# Side-chain replacements in a nanobody against a bacterial ABM domain-containing protein

Target sequence: MIIVLATVESTTEDINNLHQAIVDMQTATIETEPGNISYTFTTEIANPSTMHIVEKWQSMDALKEHFTTPHMAAFQKAMAGYPPKSMDVKLYEVAQELPFPEM

Starting nanobody, numbered sequentially along the chain: QVQLVESGGGVVQTGDSLMLSCTVSGHISSINVMGWFRQTPRKQREFVAAIEWKGGSTIYGNSVKGRFTVSRDNAKNMVYLRMNSLKPEDTAVYFCAVSNRLLWLGKLDFLYDYWGQGTQVTVSS

Predicted starting complex, target first:
Amino acid sequence: MIIVLATVESTTEDINNLHQAIVDMQTATIETEPGNISYTFTTEIANPSTMHIVEKWQSMDALKEHFTTPHMAAFQKAMAGYPPKSMDVKLYEVAQELPFPEM
Amino acid sequence: QVQLVESGGGVVQTGDSLMLSCTVSGHISSINVMGWFRQTPRKQREFVAAIEWKGGSTIYGNSVKGRFTVSRDNAKNMVYLRMNSLKPEDTAVYFCAVSNRLLWLGKLDFLYDYWGQGTQVTVSS
């Protein structure tokens, strides 16, 4: 399992302008990509100009295929119209999911 | 369709500086981002730095931030990596690569379509 954590510094105005493109990207990913486990755009409650994108993928191949989709191409075009101030993307290969410890 | 050749690698001492060069040829109009990556035999390939070809914006890997500088010369179709304050941990084969994606995706090695053959950098303690 692959986890993707992206942090995007933007503006509330640009995020509002991207709203429909974000919804379309999220919907298309979840509904059409069998290798996607979850795909969520969020904003920070205390700092709504910062987005966190949390993704879970069955494999690295599933994540690579995601970048070939028509909805990815459309989203990158929308993002180019409202470029972020910064973006950080980290990938993690999950070794194991740990149980919640008993107290 | 795009060819990349790295140069400037070598053996240096801890604390030294070194500059790597990458010459780009072929179908250059499709390039948006040039990146530097490094690899040791026992580790996964590590992102070093990337530069947006047209605008000159840059991003850096955490382990090299403040020590390394990426730059480009569009007239000569070259990209440079200036490496200062070198440490033994910087010993690796360094690769330049190119992508048509956005700069902020420049840390993701699987989005780079063309790669050089690499140049060895060895930092003695």
């Amino acid at each position: 399992m692959i986890i993707v954590l992206a942090t995007v510094e933007s503006t509330t105005e640009d995020i509002n302008n991207l709203h429909q493109a974000i919804v379309d990207m999220q919907t298309a990913t979840i509904e059409t990509e069998p290798g996607n486990i979850s795909y969520t755009f969020t904003t920070e409650i205390a700092n709504p100009s910062t987005m966190h994108i949390v993704e879970k993928w069955q494999s690295m191949d599933a994540l690579k295929e995601h970048f070939t989709t028509p909805h990815m191409a459309a989203f990158q075009k929308a993002m180019a119209g409202y470029p972020p101030k910064s973006m950080d993307v980290k990938l993690y290969e999950v070794a194991q999911e740990l149980p919640f410890p008993e107290m | 369709q795009v060819q990349l050749v790295e140069s400037g690698g070598g053996v240096v001492q801890t604390g030294d500086s070194l500059m790597l060069s990458c010459t780009v040829s072929g179908h250059i109009s499709s390039i948006n981002v040039m990146g530097w990556f490094r690899q040791t035999p026992r580790k996964q390939r590590e992102f070093v730095a990337a530069i947006e070809w047209k605008g000159g914006s840059t991003i850096y890997g955490n382990s090299v931030k403040g020590r390394f500088t990426v730059s480009r010369d569009n007239a000569k179709n070259m990209v440079y990596l200036r490496m200062n304050s070198l440490k033994p941990e910087d010993t690796a084969v360094y690769f330049c690569a190119v992508s048509n994606r956005l700069l902020w995706l420049g840390k993701l090695d699987f989005l780079y379509d063309y790669w050089g053959q690499g140049t060895q950098v060895t930092v003695s303690s």

All structures and binding outcomes described here were predicted by computer, and none was measured.

## Step 1: Leu102His

Replacing Leu102, in the nanobody's CDR3 loop, with histidine left the ranking essentially unchanged. The leucine had only grazed the target's Gln76 and Met79, and the histidine found no consistent partner. Little contact was at stake, which probably explains why the replacement was tolerated. The starting design remained the incumbent.

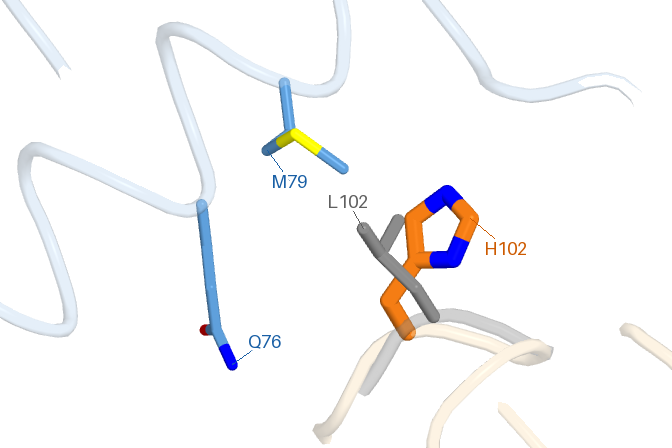
Leu102His near Gln76 and Met79, with the old side chain in gray, the new one in orange and target residues in blue. Each close-up shows one of several predicted models, with close polar atoms joined by dashes; the text goes by what most predictions agree on, which may be fewer bonds.

## Step 2: Arg101Thr and Leu111Asp

This pair of CDR3 replacements ranked lower and was discarded. Arg101 had hydrogen-bonded to the backbone of the target's Phe67, while Leu111 lay against that same helix residue. The variant could not be placed reliably on the target. Either threonine's short reach or aspartate's charge beside an aromatic ring could have been responsible.

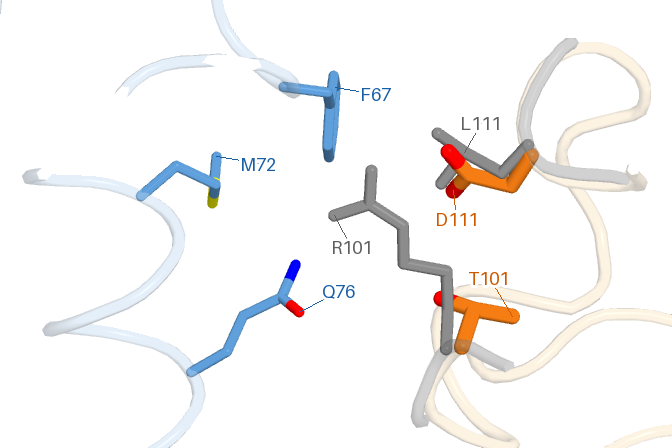
Arg101Thr and Leu111Asp overlaid on the earlier design's pose, with target Phe67, Met72 and Gln76.

## Step 3: Arg101His and Leu102Met

Together these replacements gave a predicted gain and formed the new incumbent. In place of arginine's backbone bond, His101 packed against target Phe67 and hydrogen-bonded to target Gln76, roles that suit a flat, polar ring. Met102 turned a glancing contact into packing against Gln76 and bonded to it through its own backbone. Both positions gained contacts, so neither could take sole credit.

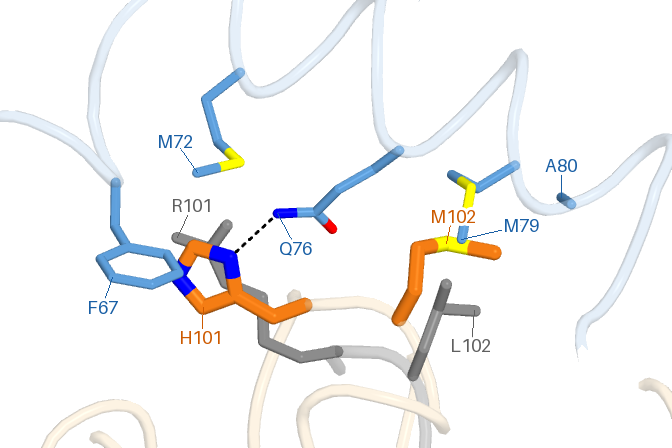
Arg101His and Leu102Met with target Phe67, Met72, Gln76, Met79 and Ala80.

## Step 4: Met102Ser and Phe110Val

The combination produced a large predicted loss and was dropped. Met102 had engaged target Gln76, and Phe110, also in CDR3, had covered target Met60, Leu63, Lys64, Phe67 and Leu91. No dependable binding pose remained. Shrinking both side chains probably removed too much nonpolar surface.

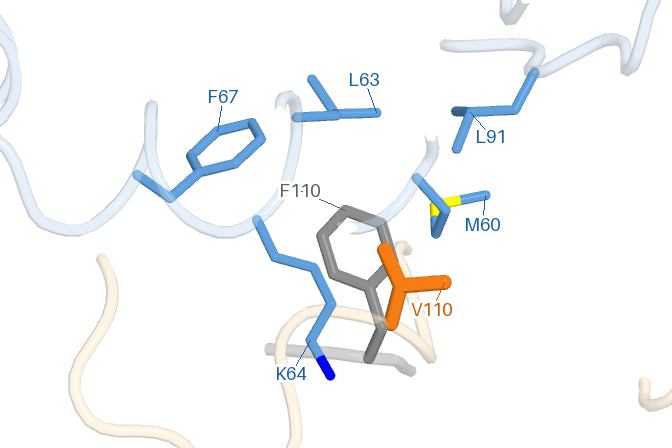
Phe110Val with target Met60, Leu63, Lys64, Phe67 and Leu91.

## Step 5: Leu105Gln and Leu111Gly

This variant came out far behind the incumbent in the prediction. Both CDR3 leucines had rested on target Phe67, with Leu105 also reaching Gln76. Making one polar and removing the other's side chain plausibly stripped the ring of its hydrophobic cover, and the modelled complex became uncertain.

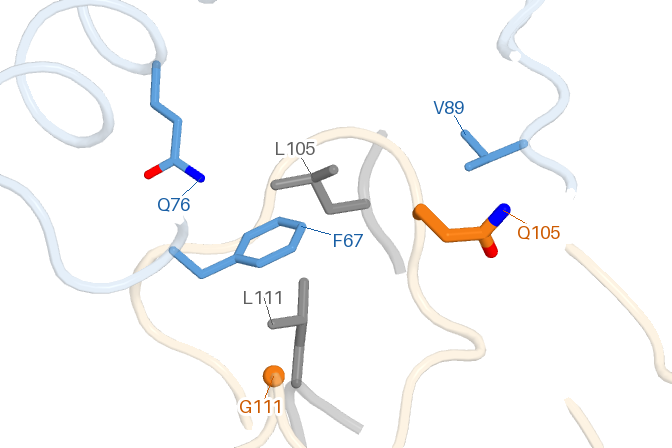
Leu105Gln and Leu111Gly with target Phe67, Gln76 and Val89.

## Step 6: His101Tyr and Leu105Met

The pair ranked lower and was not kept. Tyr101 packed on target Phe67 and Gln76, but hydrogen-bonded to the Phe67 backbone, whereas histidine had bonded to Gln76. Met105 retained leucine's contact with Phe67 but missed Gln76. Each replacement thus gave up a link to the glutamine, a possible source of the loss.

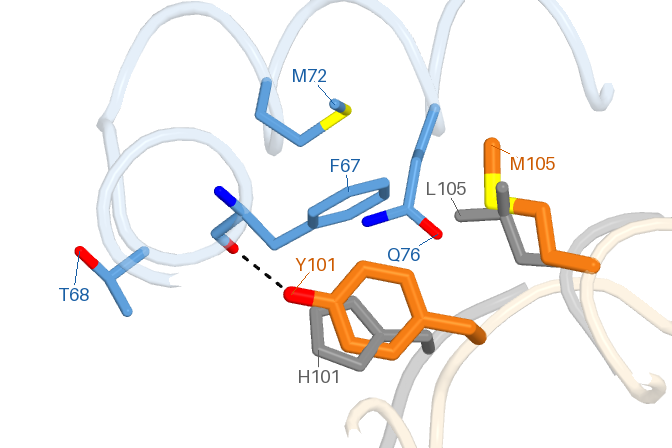
His101Tyr and Leu105Met with target Phe67, Thr68, Met72 and Gln76.

## Step 7: Met102His and Leu111Phe

These replacements were predicted to be severely damaging, and the incumbent stood. Met102 had contacted target Gln76 and Leu111 target Phe67, but the variant had no trustworthy pose. Histidine's tolerance in step 1 cast some suspicion on the bulkier Phe111, although that earlier design had neither His101 nor the Met102 contacts to lose.

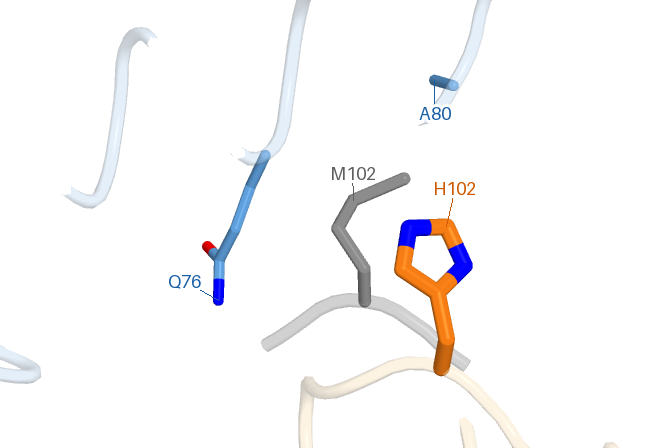
Met102His with target Gln76 and Ala80.

## Step 8: Leu108Met and Leu111Ile

Exchanging these two CDR3 leucines brought a predicted loss, so both were retained. Met108 contacted target Phe67 and Leu91 instead of Val89. Ile111 still met Phe67, and the nanobody's His101 added packing on Gln76. These contacts offered no clear explanation for the decline.

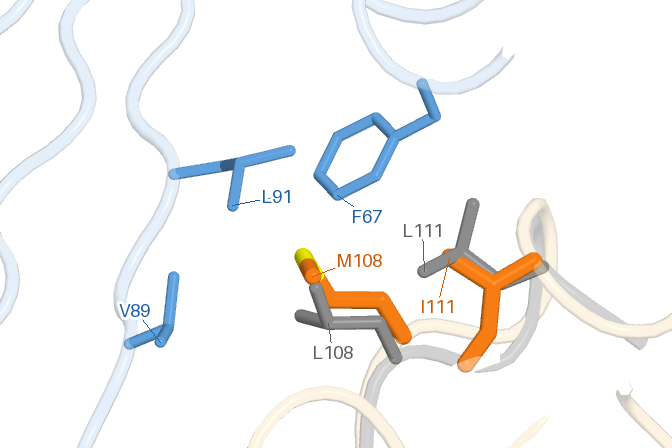
Leu108Met and Leu111Ile with target Phe67, Val89 and Leu91.

## Step 9: Leu105Ala

Alanine ranked below the incumbent's leucine. Leu105 had packed on target Phe67 and Gln76, whereas the methyl group only brushed Phe67. Elsewhere in the loop, Trp104 and Leu108 left target Met79 and Val89, respectively, for Phe67, and Met102 lost its backbone bond to Gln76. Binder Lys107 gained a salt bridge to target Asp88, but this did not offset the loss. Leucine's bulk appeared to support its neighbours as well as the interface.

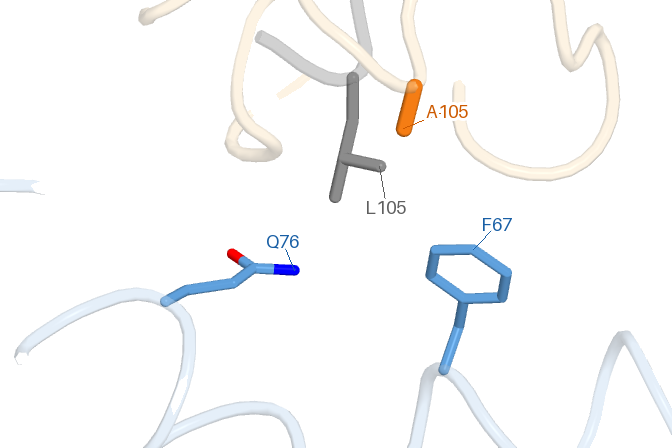
Leu105Ala with target Phe67 and Gln76.

## Step 10: Phe110Trp

Tryptophan was predicted to be advantageous, and this variant became the incumbent. It kept phenylalanine's contacts with target Met60, Leu63, Lys64 and Phe67, though not Leu91. The nanobody's Trp104 exchanged target Met79 for Ser86, and its Leu108 lost Val89. The larger ring may have covered the helical patch more fully, including the aliphatic part of Lys64, although the contacts alone did not explain the gain.

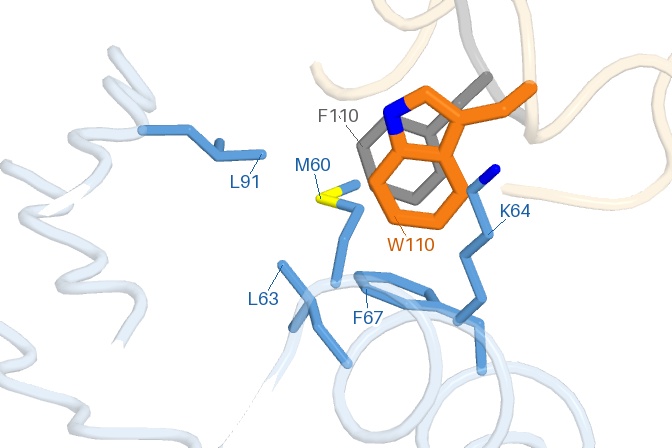
Phe110Trp with target Met60, Leu63, Lys64, Phe67 and Leu91.

## Step 11: Met102Thr and Leu111Arg

The double replacement ranked far lower and was set aside. Met102 had been touching target Gln76 and Met79, and Leu111 target Phe67. With a short, branched residue at one site and a long, charged one at the other, no convincing complex emerged. Either could have disrupted the packing.

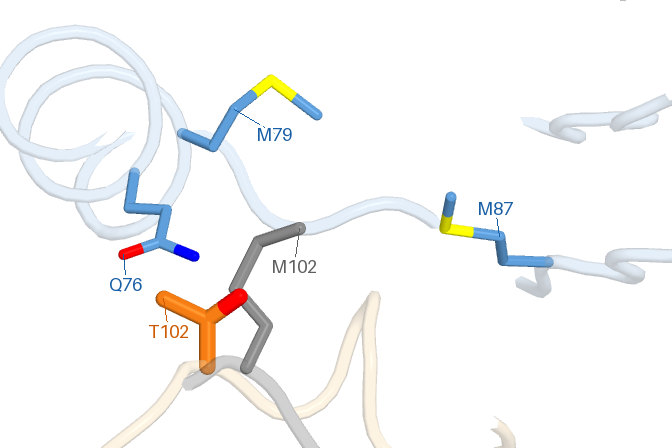
Met102Thr with target Gln76, Met79 and Met87.

## Step 12: His101Arg

Restoring the original arginine caused a predicted loss, so histidine stayed. Arg101 packed on target Phe67 and bonded to its backbone, but histidine's hydrogen bond to target Gln76 disappeared, as did the one from the Met102 backbone. This single replacement showed that histidine mattered in its own right, probably by holding the loop against Gln76.

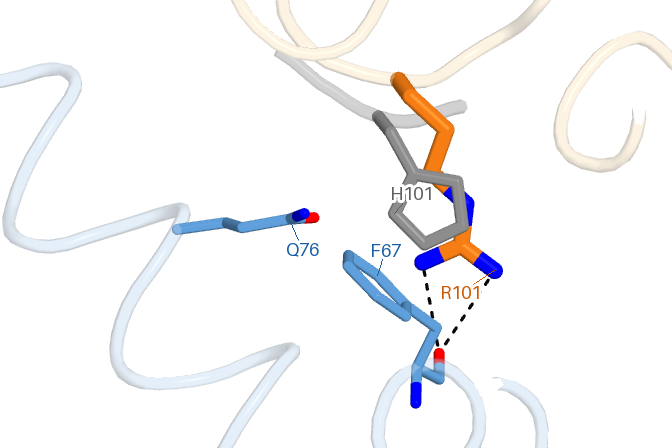
His101Arg with target Phe67 and Gln76.

## Step 13: His101Gly and Leu108Glu

This design fell far behind the incumbent in the prediction, with no reliable pose. Glycine removed the ring that had engaged target Phe67 and Gln76. Glutamate introduced a charge where Leu108 had lightly touched the nonpolar target Leu91. Both were plausible liabilities, and their effects could not be separated.

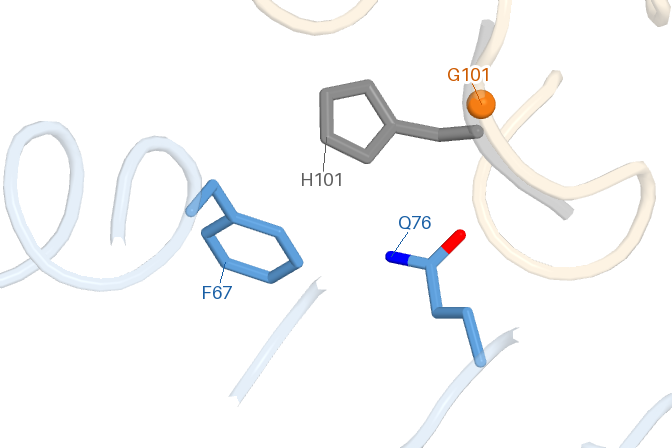
His101Gly overlaid on the earlier design's pose, with target Phe67 and Gln76.

## Step 14: Trp110Pro

Proline gave a large predicted loss and was rejected. Trp110 had spanned target Met60, Leu63, Lys64 and Phe67, and without it the nanobody's placement was uncertain. Proline's small ring probably could not cover this patch, and its constrained backbone may also have distorted the loop.

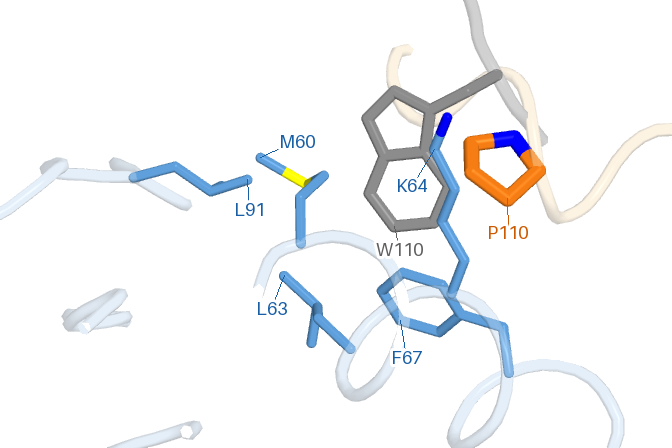
Trp110Pro with target Met60, Leu63, Lys64, Phe67 and Leu91.

## Step 15: Leu111Glu

Glutamate was predicted to be highly damaging, leaving the incumbent in place. Leu111 had packed only on target Phe67, yet this replacement alone left no credible pose. Burying a carboxylate there would carry a cost in lost hydration, a reading consistent with the poor results of the pairs containing Asp111 or Arg111.

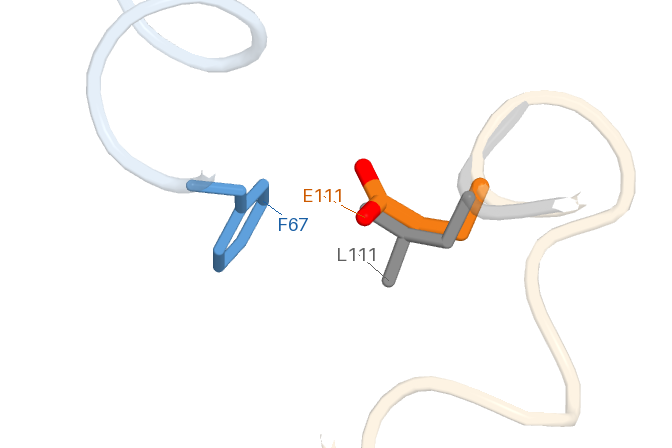
Leu111Glu with target Phe67.

## Step 16: Trp110Tyr

Tyrosine ranked far below tryptophan and was not adopted. No well-defined pose survived to replace the contacts with target Met60, Leu63, Lys64 and Phe67. Since phenylalanine had been accommodated earlier, a smaller ring was an insufficient explanation. The hydroxyl may have been poorly suited to this largely nonpolar patch.

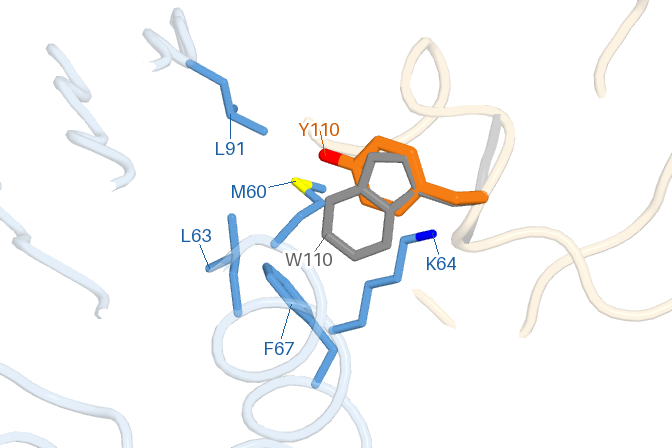
Trp110Tyr overlaid on the earlier design's pose, with target Met60, Leu63, Lys64, Phe67 and Leu91.

## Step 17: His101Phe

Phenylalanine came out behind in the prediction, and histidine was kept. The new ring packed on target Phe67 and Gln76 but could not supply histidine's hydrogen bond. The backbone of binder Asn100 gained a bond to Gln76 while that of Met102 lost one, and Trp104 parted from target Ser86. Aromatic packing alone seemed insufficient here.

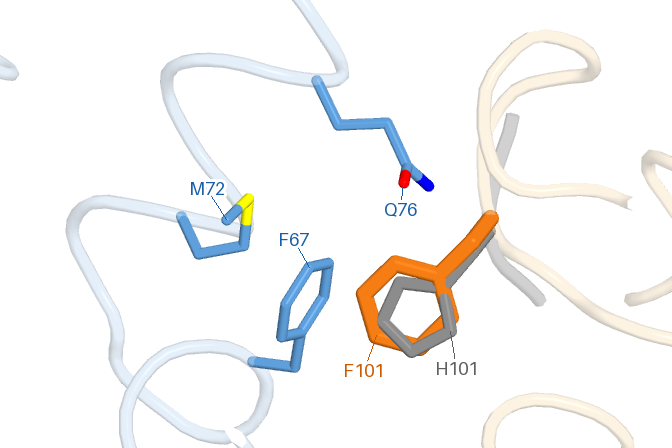
His101Phe with target Phe67, Met72 and Gln76.

## Step 18: Asn100Pro and Leu108Phe

This CDR3 pair delivered a large predicted gain and became the incumbent. Pro100, like asparagine, only skimmed target Gln76. Phe108 packed on the target's strand residues Val89 and Leu91, where leucine had scarcely reached Leu91. Binder His101, Met102 and Leu105 also gained packing on Gln76, Met87 and Val89, respectively. The aromatic ring may have filled spare space while proline stiffened the loop, but neither was tested alone.

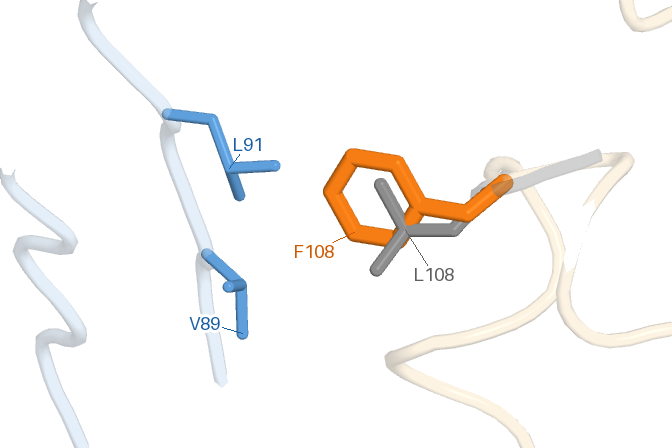
Leu108Phe with target Val89 and Leu91.

## The resulting design

The best design combined Asn100Pro, Arg101His, Leu102Met, Leu108Phe and Phe110Trp. It ranked far higher than the starting nanobody and had a confidently predicted interface.

Final sequence: QVQLVESGGGVVQTGDSLMLSCTVSGHISSINVMGWFRQTPRKQREFVAAIEWKGGSTIYGNSVKGRFTVSRDNAKNMVYLRMNSLKPEDTAVYFCAVSPHMLWLGKFDWLYDYWGQGTQVTVSS

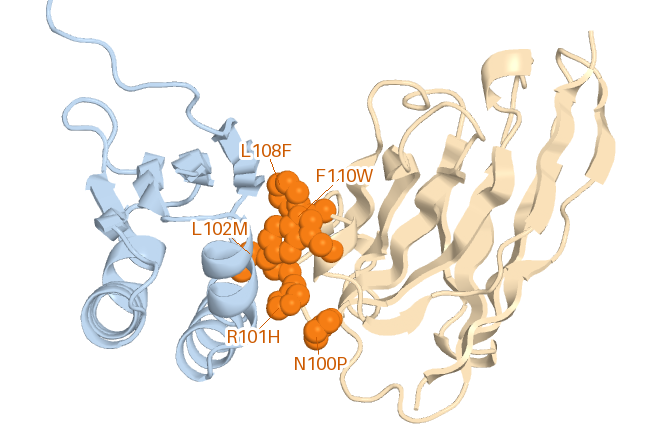
The whole final complex, with the target pale blue, the nanobody pale orange and side chains that differ from the start as orange spheres.

## What the predictions favored against this target

On the target's helices, the predictions favored hydrophobic cover around Phe67, supplied by binder His101, Leu105, Trp110 and Leu111. Position 110 did best with tryptophan, which also reached Met60, Leu63 and Lys64. Leucine was never bettered at 105 or 111. Target Gln76 called for hydrogen bonding as well as packing, provided by His101 and by Met102, whose side chain extended to Met79 and Met87.

On the target's strands, the best design placed Phe108 against Val89 and Leu91, an arrangement tested only together with Pro100. Binder Trp104 covered Ser86 and Met87. Binder Lys107 formed a salt bridge with Asp88 and bonded to the Val89 backbone, despite the like charge of target Lys90 nearby. Neither 104 nor 107 was varied, so their preferences remained unknown.

Single replacements argued against arginine or phenylalanine at 101, alanine at 105, proline or tyrosine at 110, and glutamate at 111. Paired replacements suggested, less directly, avoiding small side chains at 101, 102, 110 and 111, polar or charged ones at 105, 108 and 111, and even a change of hydrophobic shape at 111.